Q: The target is a DUF2285 domain-containing protein from Bradyrhizobium: MNRPPVDPDVADAAPNESAMTTYDEQHVVTYIRLLQAEGEGADWREVARIVLHIDPEREPERARTAYQSHLARAKWVTEQGRLLRGAGSK

The starting binder is a nanobody: QVQLQESGGGLVQPGGSLRLSCAASGFTGIDLSMSWVRQAPGEGREWVSTILLFGPRTYYADSVEGRFTIARDNVKNTLYLLMDSLKSDDTAVYYCARAVLRSWPDLVEYWGQGTQVTVSS

A model of the two together, with the target as the first chain:
Amino acid sequence: MNRPPVDPDVADAAPNESAMTTYDEQHVVTYIRLLQAEGEGADWREVARIVLHIDPEREPERARTAYQSHLARAKWVTEQGRLLRGAGSK
Amino acid sequence: QVQLQESGGGLVQPGGSLRLSCAASGFTGIDLSMSWVRQAPGEGREWVSTILLFGPRTYYADSVEGRFTIARDNVKNTLYLLMDSLKSDDTAVYYCARAVLRSWPDLVEYWGQGTQVTVSS
Repeated sequence: MNRPPVDPDVADAAPNESAMTTYDEQHVVTYIRLLQAEGEGADWREVARIVLHIDPEREPERARTAYQSHLARAKWVTEQGRLLRGAGSK
Repeated sequence: QVQLQESGGGLVQPGGSLRLSCAASGFTGIDLSMSWVRQAPGEGREWVSTILLFGPRTYYADSVEGRFTIARDNVKNTLYLLMDSLKSDDTAVYYCARAVLRSWPDLVEYWGQGTQVTVSS
């Protein structure tokens, strides 16, 4: 892989594995966008449209599933990254 | 205001080594990645390497993998490119680029002015 993807294709649901997957490695930017949007209080429907490229008006169940699974995965991945990097407070 | 200042370029013989530095300052937001990009005379820009700031990974173009190493010092907020086994094809201006998430979903990329690397006998 020559360059890390910024806006890769998004699956209907994020992985539910107990370890980091290749999908996670490809979607780190997607995950951080979701976390930032949540922290800014963004409407999940707009997040699904803009970040996940799923129209919540036309495909509401698909958008909700993708949003919820990817946000949960993003939180998990971020926690694993902190643990792997060690104690870096500051 | 975001500023990126590259340094460390110069003239080196084939097989030589250089270390480029990029000092970053003046920004608030979430840094996503920093990258090195180069441009040889009369050519388009070529991506060289990227380091992700929160993930485990570094990435290299096939043309430099095994010879170049990207690293970042988070305390100094400085990006490095360690270049070994330099070839004439590595001659270019090397730019530092910084990808930042200022506010979702906006990814903004900041660029330095570049530092010249010349590999010549």

Where do they meet?

A: Mostly along the target's helices and N-terminal loop. Numbered sequentially along each chain, the binder's CDR3 sets Trp104 among target residues from Gln36 to Val51, while all three CDRs touch target Ile32. Binder Arg57 and Glu109 form salt bridges with target Glu25 and Arg3, respectively. All structures and binding changes here are computed, not measured.

Q: Is the tryptophan 104 to leucine variant a weaker or stronger partner?

A: Weaker, the prediction suggests. Trp104 lies against target Gln36, Ala37, Glu40, Ala42, Glu46, Val47, Ile50 and Val51. Leucine probably covers too little of that surface, and the variant has no reliable placement. The starting design remains the parent, the best so far, on which each variant is built.

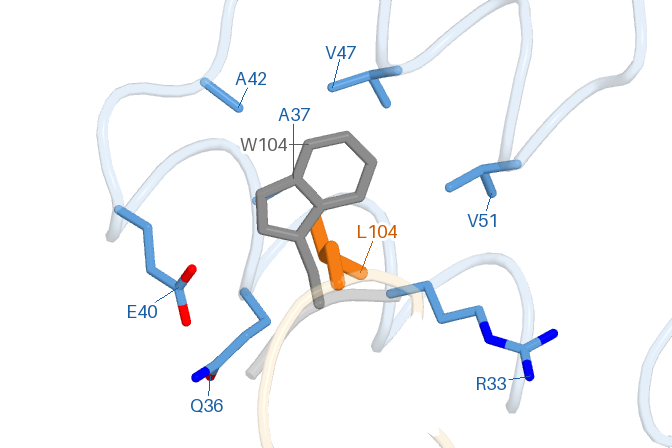
Tryptophan 104 to leucine on the parent's pose, with the old side chain gray, the new one orange and target residues, including Val47 and Val51, blue. Dashes in these pictures mark polar contacts in a single prediction; the text counts only contacts that most of the models share.

Q: Does combining arginine 57 to lysine, arginine 102 to asparagine and leucine 107 to phenylalanine sacrifice binding strength?

A: Yes, predicted strength drops. In the parent, Arg57 pairs with target Glu25, Arg102 grazes Gln36 and Glu40, and Leu107 rests on Val6. The new complex is uncertain, and no single swap can be blamed.

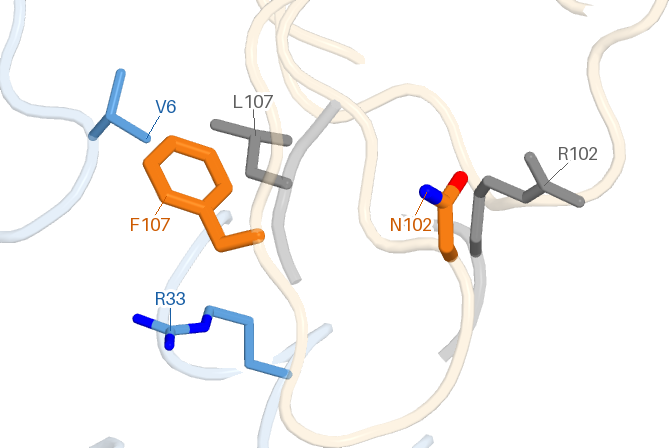
Leucine 107 to phenylalanine and arginine 102 to asparagine, with target Val6 and Arg33.

Q: Are arginine 57 to alanine, serine 103 to aspartate and glutamate 109 to glutamine together likely to harm binding?

A: Yes, harm is predicted, with no dependable pose. Both salt bridges lose their binder charge, and Ser103's hydrogen bond to target Glu40 may give way to repulsion between two acids.

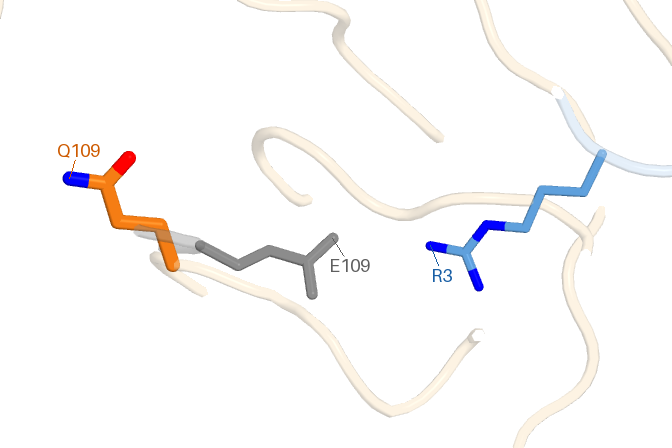
Glutamate 109 to glutamine on the parent's pose, with target Arg3.

Q: With phenylalanine 54 to valine, arginine 57 to tyrosine and tyrosine 59 to leucine, would the complex be more or less stable?

A: Less stable, as modelled. In the parent's CDR2, Phe54 covers target Val28 and Ile32, Arg57 meets Glu25, and Tyr59 leans on Pro4. Shrinking two side chains and removing a charge could loosen this patch, though the new arrangement is unclear.

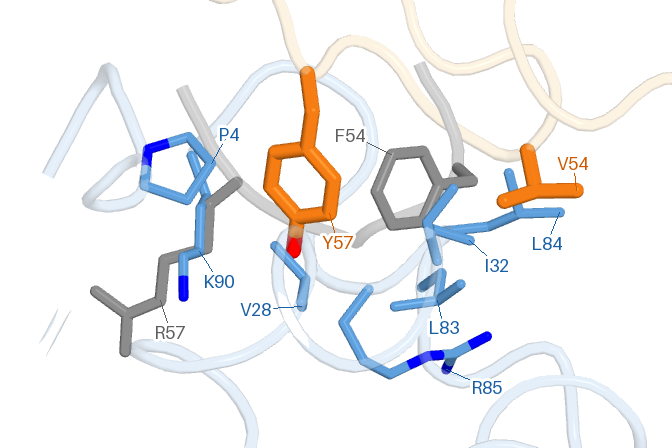
Phenylalanine 54 to valine and arginine 57 to tyrosine, with target Pro4, Val28 and Ile32.

Q: Does leucine 107 to tryptophan make a weaker or stronger partner?

A: Weaker, by prediction. Leu107 in CDR3 touches target Val6, where a double ring may be too bulky, but there is no trustworthy pose to confirm that.

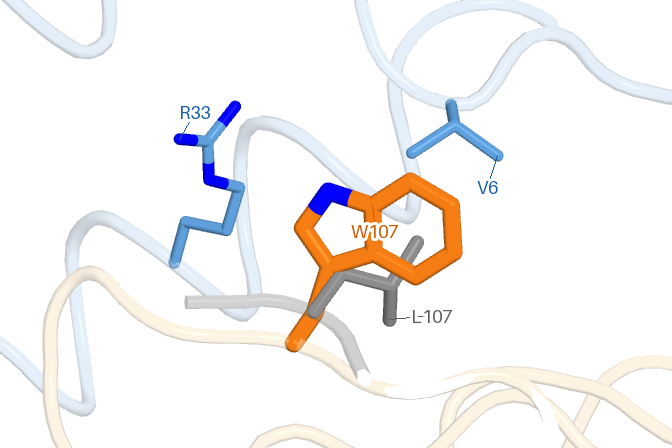
Leucine 107 to tryptophan, with target Val6 and Arg33.

Q: Does arginine 57 to lysine alone sacrifice strength?

A: Yes, computed strength falls, and the binder's position becomes uncertain. Lysine keeps the charge, so the bridge to target Glu25 may depend on arginine's longer reach and forked, hydrogen-bonding tip.

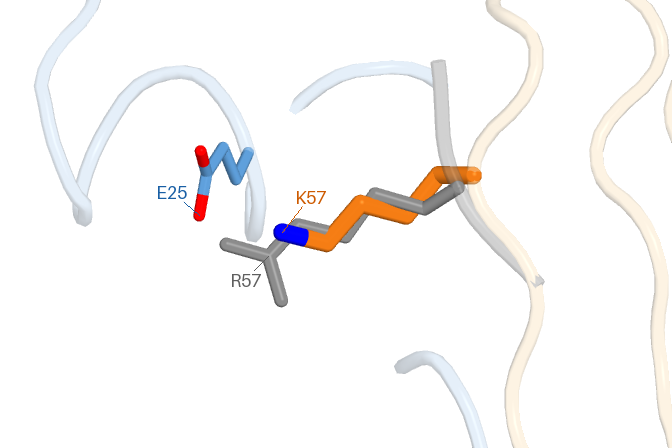
Arginine 57 to lysine on the parent's pose, with target Glu25.

Q: Is leucine 52 to asparagine likely to be harmful?

A: Yes, it is predicted to be. Leu52 in CDR2 has no consistent target contact and the variant cannot be placed reliably, so contacts don't explain this.

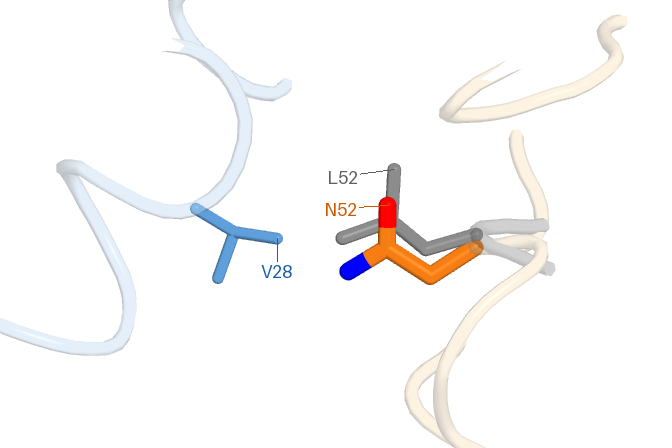
Leucine 52 to asparagine on the parent's pose, with target Val28.

Q: If leucine 52 to asparagine went in with alanine 99 to tryptophan and proline 105 to leucine, would the complex be more or less stable?

A: Far more stable in the prediction, and this becomes the parent. In CDR3, Trp99 reaches target Arg3, Pro4 and Val6, where alanine made no lasting contact, and Leu105 keeps proline's contact with Ile50. Asn52 just brushes target Asn2, Arg3 and Pro4.

The binder shifts, and the backbone hydrogen bond to target Arg33 passes from its position 105 to Trp104. Its Thr50 and Tyr59 leave Pro4, and Ser103 releases Glu40. Added nonpolar packing may outweigh those losses, but no one swap earns the credit, and Asn52 alone was unfavorable.

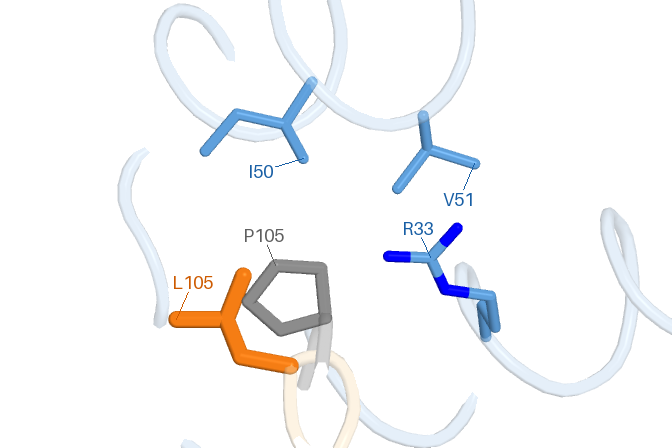
Proline 105 to leucine, with target Arg33, Ile50 and Val51.

Q: On this parent, is tryptophan 104 to isoleucine weaker or stronger?

A: Far weaker, as predicted, with no settled pose. Trp104 spans the target pocket from Arg33 to Val51 and makes backbone hydrogen bonds with Arg33 and Glu40. A short, branched side chain presumably fits poorly in place of the flat ring.

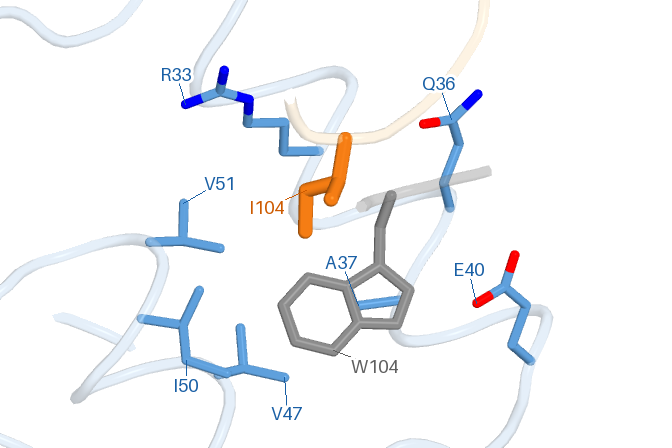
Tryptophan 104 to isoleucine, with target Arg33, Glu40, Val47 and Ile50.

Q: Do arginine 57 to lysine, tryptophan 104 to methionine and leucine 105 to isoleucine together sacrifice strength?

A: Yes, a large loss is predicted. They alter the binder's partners for target Glu25, the pocket and Ile50 at once. Earlier variants cast suspicion on the first two swaps, but this complex is too uncertain to apportion blame.

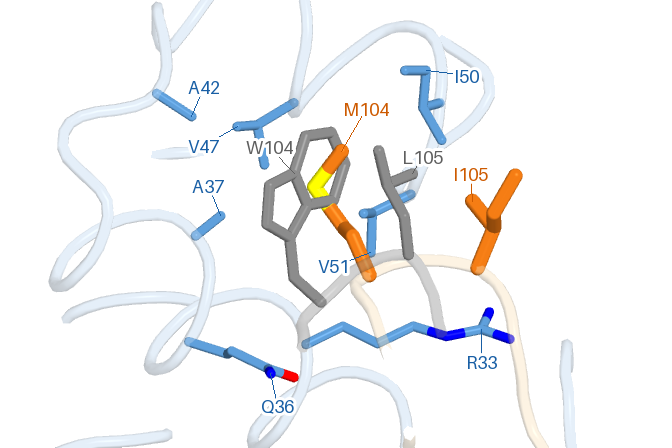
Tryptophan 104 to methionine and leucine 105 to isoleucine, with target Arg33, Val47 and Ile50.

Q: Is glutamate 109 to tryptophan likely to harm binding?

A: No, it is predicted to be neutral, and the parent stays. The bridge to target Arg3 disappears, and the new ring finds no steady partner. As the binder shifts, its Trp99 trades Arg3 and Pro4 for Val29, and Leu107 leaves Val6. Binder Trp47 and Tyr59 pick up Arg3 and Pro4, perhaps compensating.

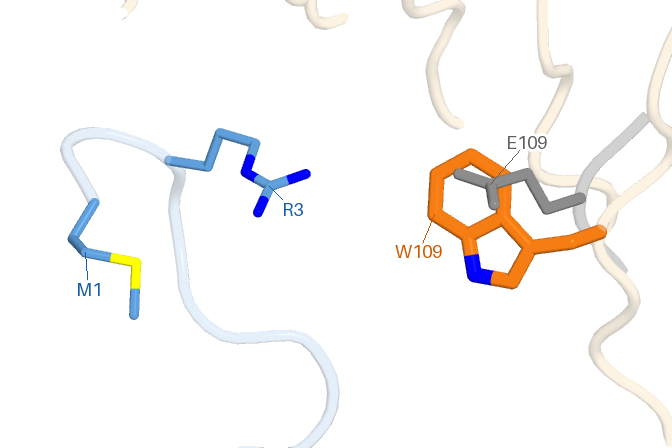
Glutamate 109 to tryptophan, with target Met1 and Arg3.

Q: Would tryptophan 104 to phenylalanine make the complex more or less stable?

A: Less stable, by computation. Phenylalanine keeps both backbone hydrogen bonds and most of the pocket but misses target Glu46 and Ile50, suggesting that ring size matters. Elsewhere, binder Ser33 gains target Arg3, while Arg57 loses its salt bridge.

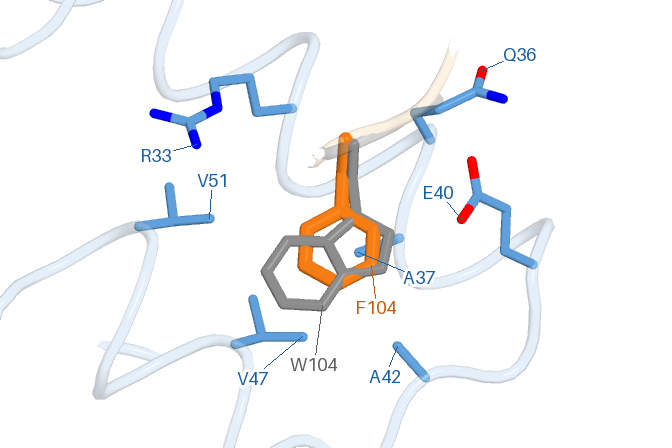
Tryptophan 104 to phenylalanine, with target Arg33, Glu40, Val47 and Val51.

Q: Is the tryptophan 104 to lysine variant a weaker or stronger partner?

A: Weaker, in the model. Lysine holds none of the pocket contacts, plausibly because burying its charge is costly. The binder moves, gaining contacts such as Phe54 with target Val77 but losing others, including Phe54 with Ile32 and Trp99 with Val6.

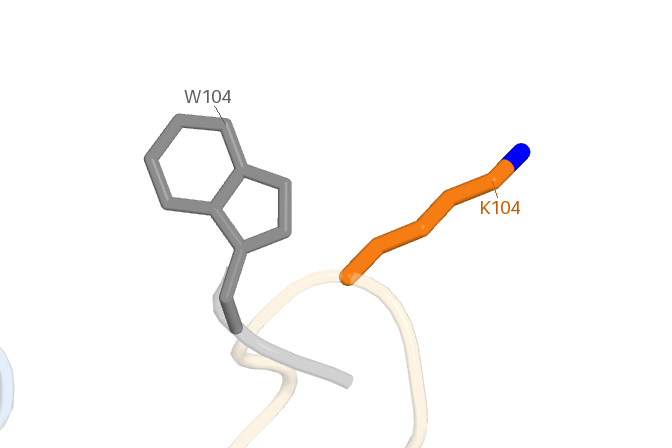
Tryptophan 104 to lysine, with the parent laid onto the variant's pose and no target residue near enough to draw.

Q: Does phenylalanine 54 to leucine sacrifice strength?

A: No, predicted strength improves, making this the parent. Leu54 keeps target Val28 and gives up Ile32. The binder resettles: its Trp47 gains Arg3, Thr50 gains Pro4, and Tyr59 moves from Asn2 to Met1, while Trp99 loses Arg3 and Pro4. The smaller side chain may allow a better overall fit.

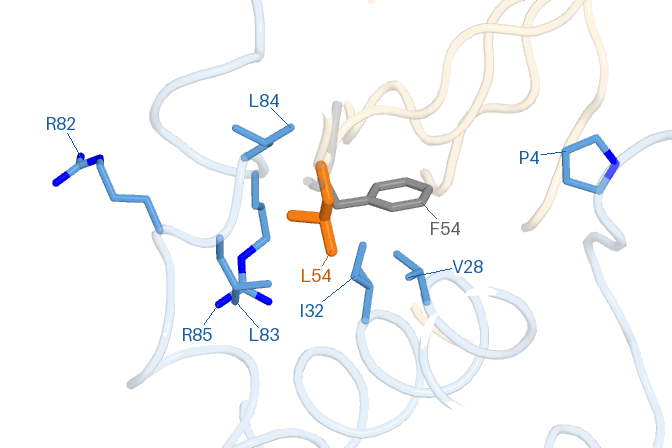
Phenylalanine 54 to leucine, with target Pro4, Val28 and Ile32.

Q: Is serine 33 to leucine likely to be harmful?

A: No, a benefit is predicted, and the swap is carried forward. Ser33 in CDR1 had no regular contact, whereas leucine touches target Val6 and Val29, probably filling a nonpolar gap between loop and helix. Binder Leu53 also gains target Ile32, and Arg57 adds packing against Glu25.

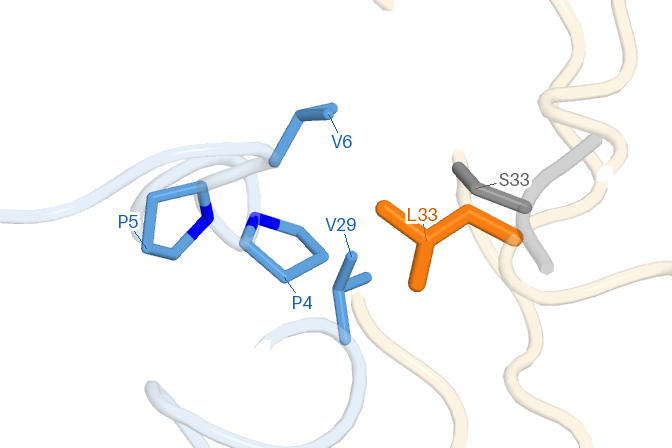
Serine 33 to leucine, with target Pro4, Pro5, Val6 and Val29.

Q: If leucine 53 to glutamine went in, would the complex be more or less stable?

A: About equally stable, as modelled, so the parent stays. Glutamine only skims target Ile32 and Arg85, where this CDR2 leucine sat against Ile32. Binder Ile30 takes up that contact, which may offset the loss.

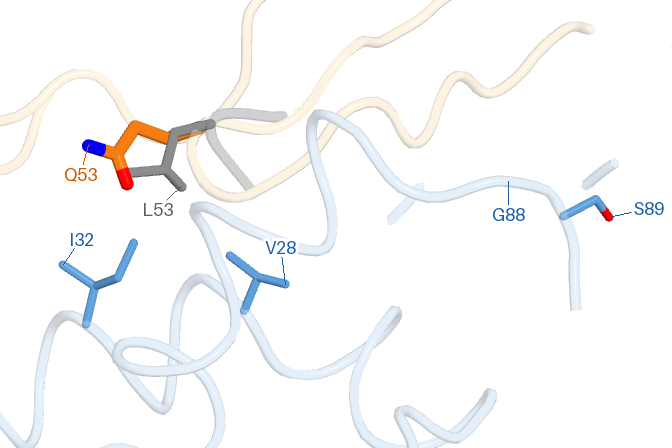
Leucine 53 to glutamine, with target Val28, Ile32, Gly88 and Ser89.

Q: Which design comes out best overall?

A: The one carrying Leu33, Asn52, Leu54, Trp99 and Leu105, predicted to bind far better than the start: QVQLQESGGGLVQPGGSLRLSCAASGFTGIDLLMSWVRQAPGEGREWVSTINLLGPRTYYADSVEGRFTIARDNVKNTLYLLMDSLKSDDTAVYYCARWVLRSWLDLVEYWGQGTQVTVSS

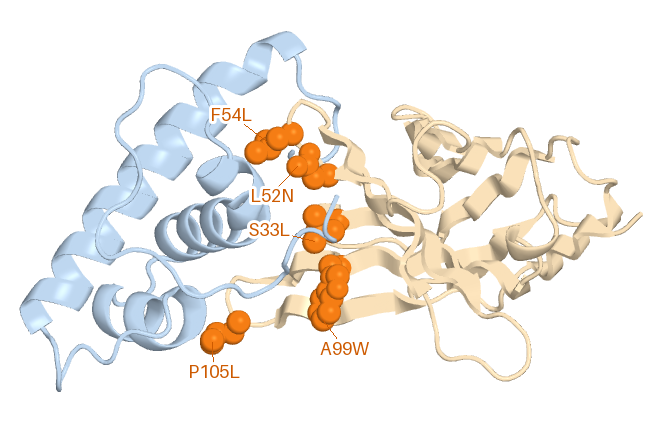
The whole final complex, with the target pale blue, the binder pale orange and side chains that differ from the start as orange spheres.

Q: What does this target want from a binder?

A: The predictions favor tryptophan at binder position 104, filling the pocket around target Ala37, Val47, Ile50 and Val51, and arginine at 57, facing Glu25. Around these they favor nonpolar coverage: leucine at 33 against target Val6 and Val29, and leucine at 54 against Val28. Binder Trp99 on Val6 and Leu105 on Ile50 are supported only as a set with Asn52. Binder Leu32 and Leu101 cover target Ile32, and Trp47 and Tyr59 hold its N-terminus, though none is varied alone.

Binder positions 53 and 109 each tolerate the one swap made there alone. The predictions argue against lysine at 57, tryptophan at 107, and anything smaller or charged at 104, even another aromatic ring.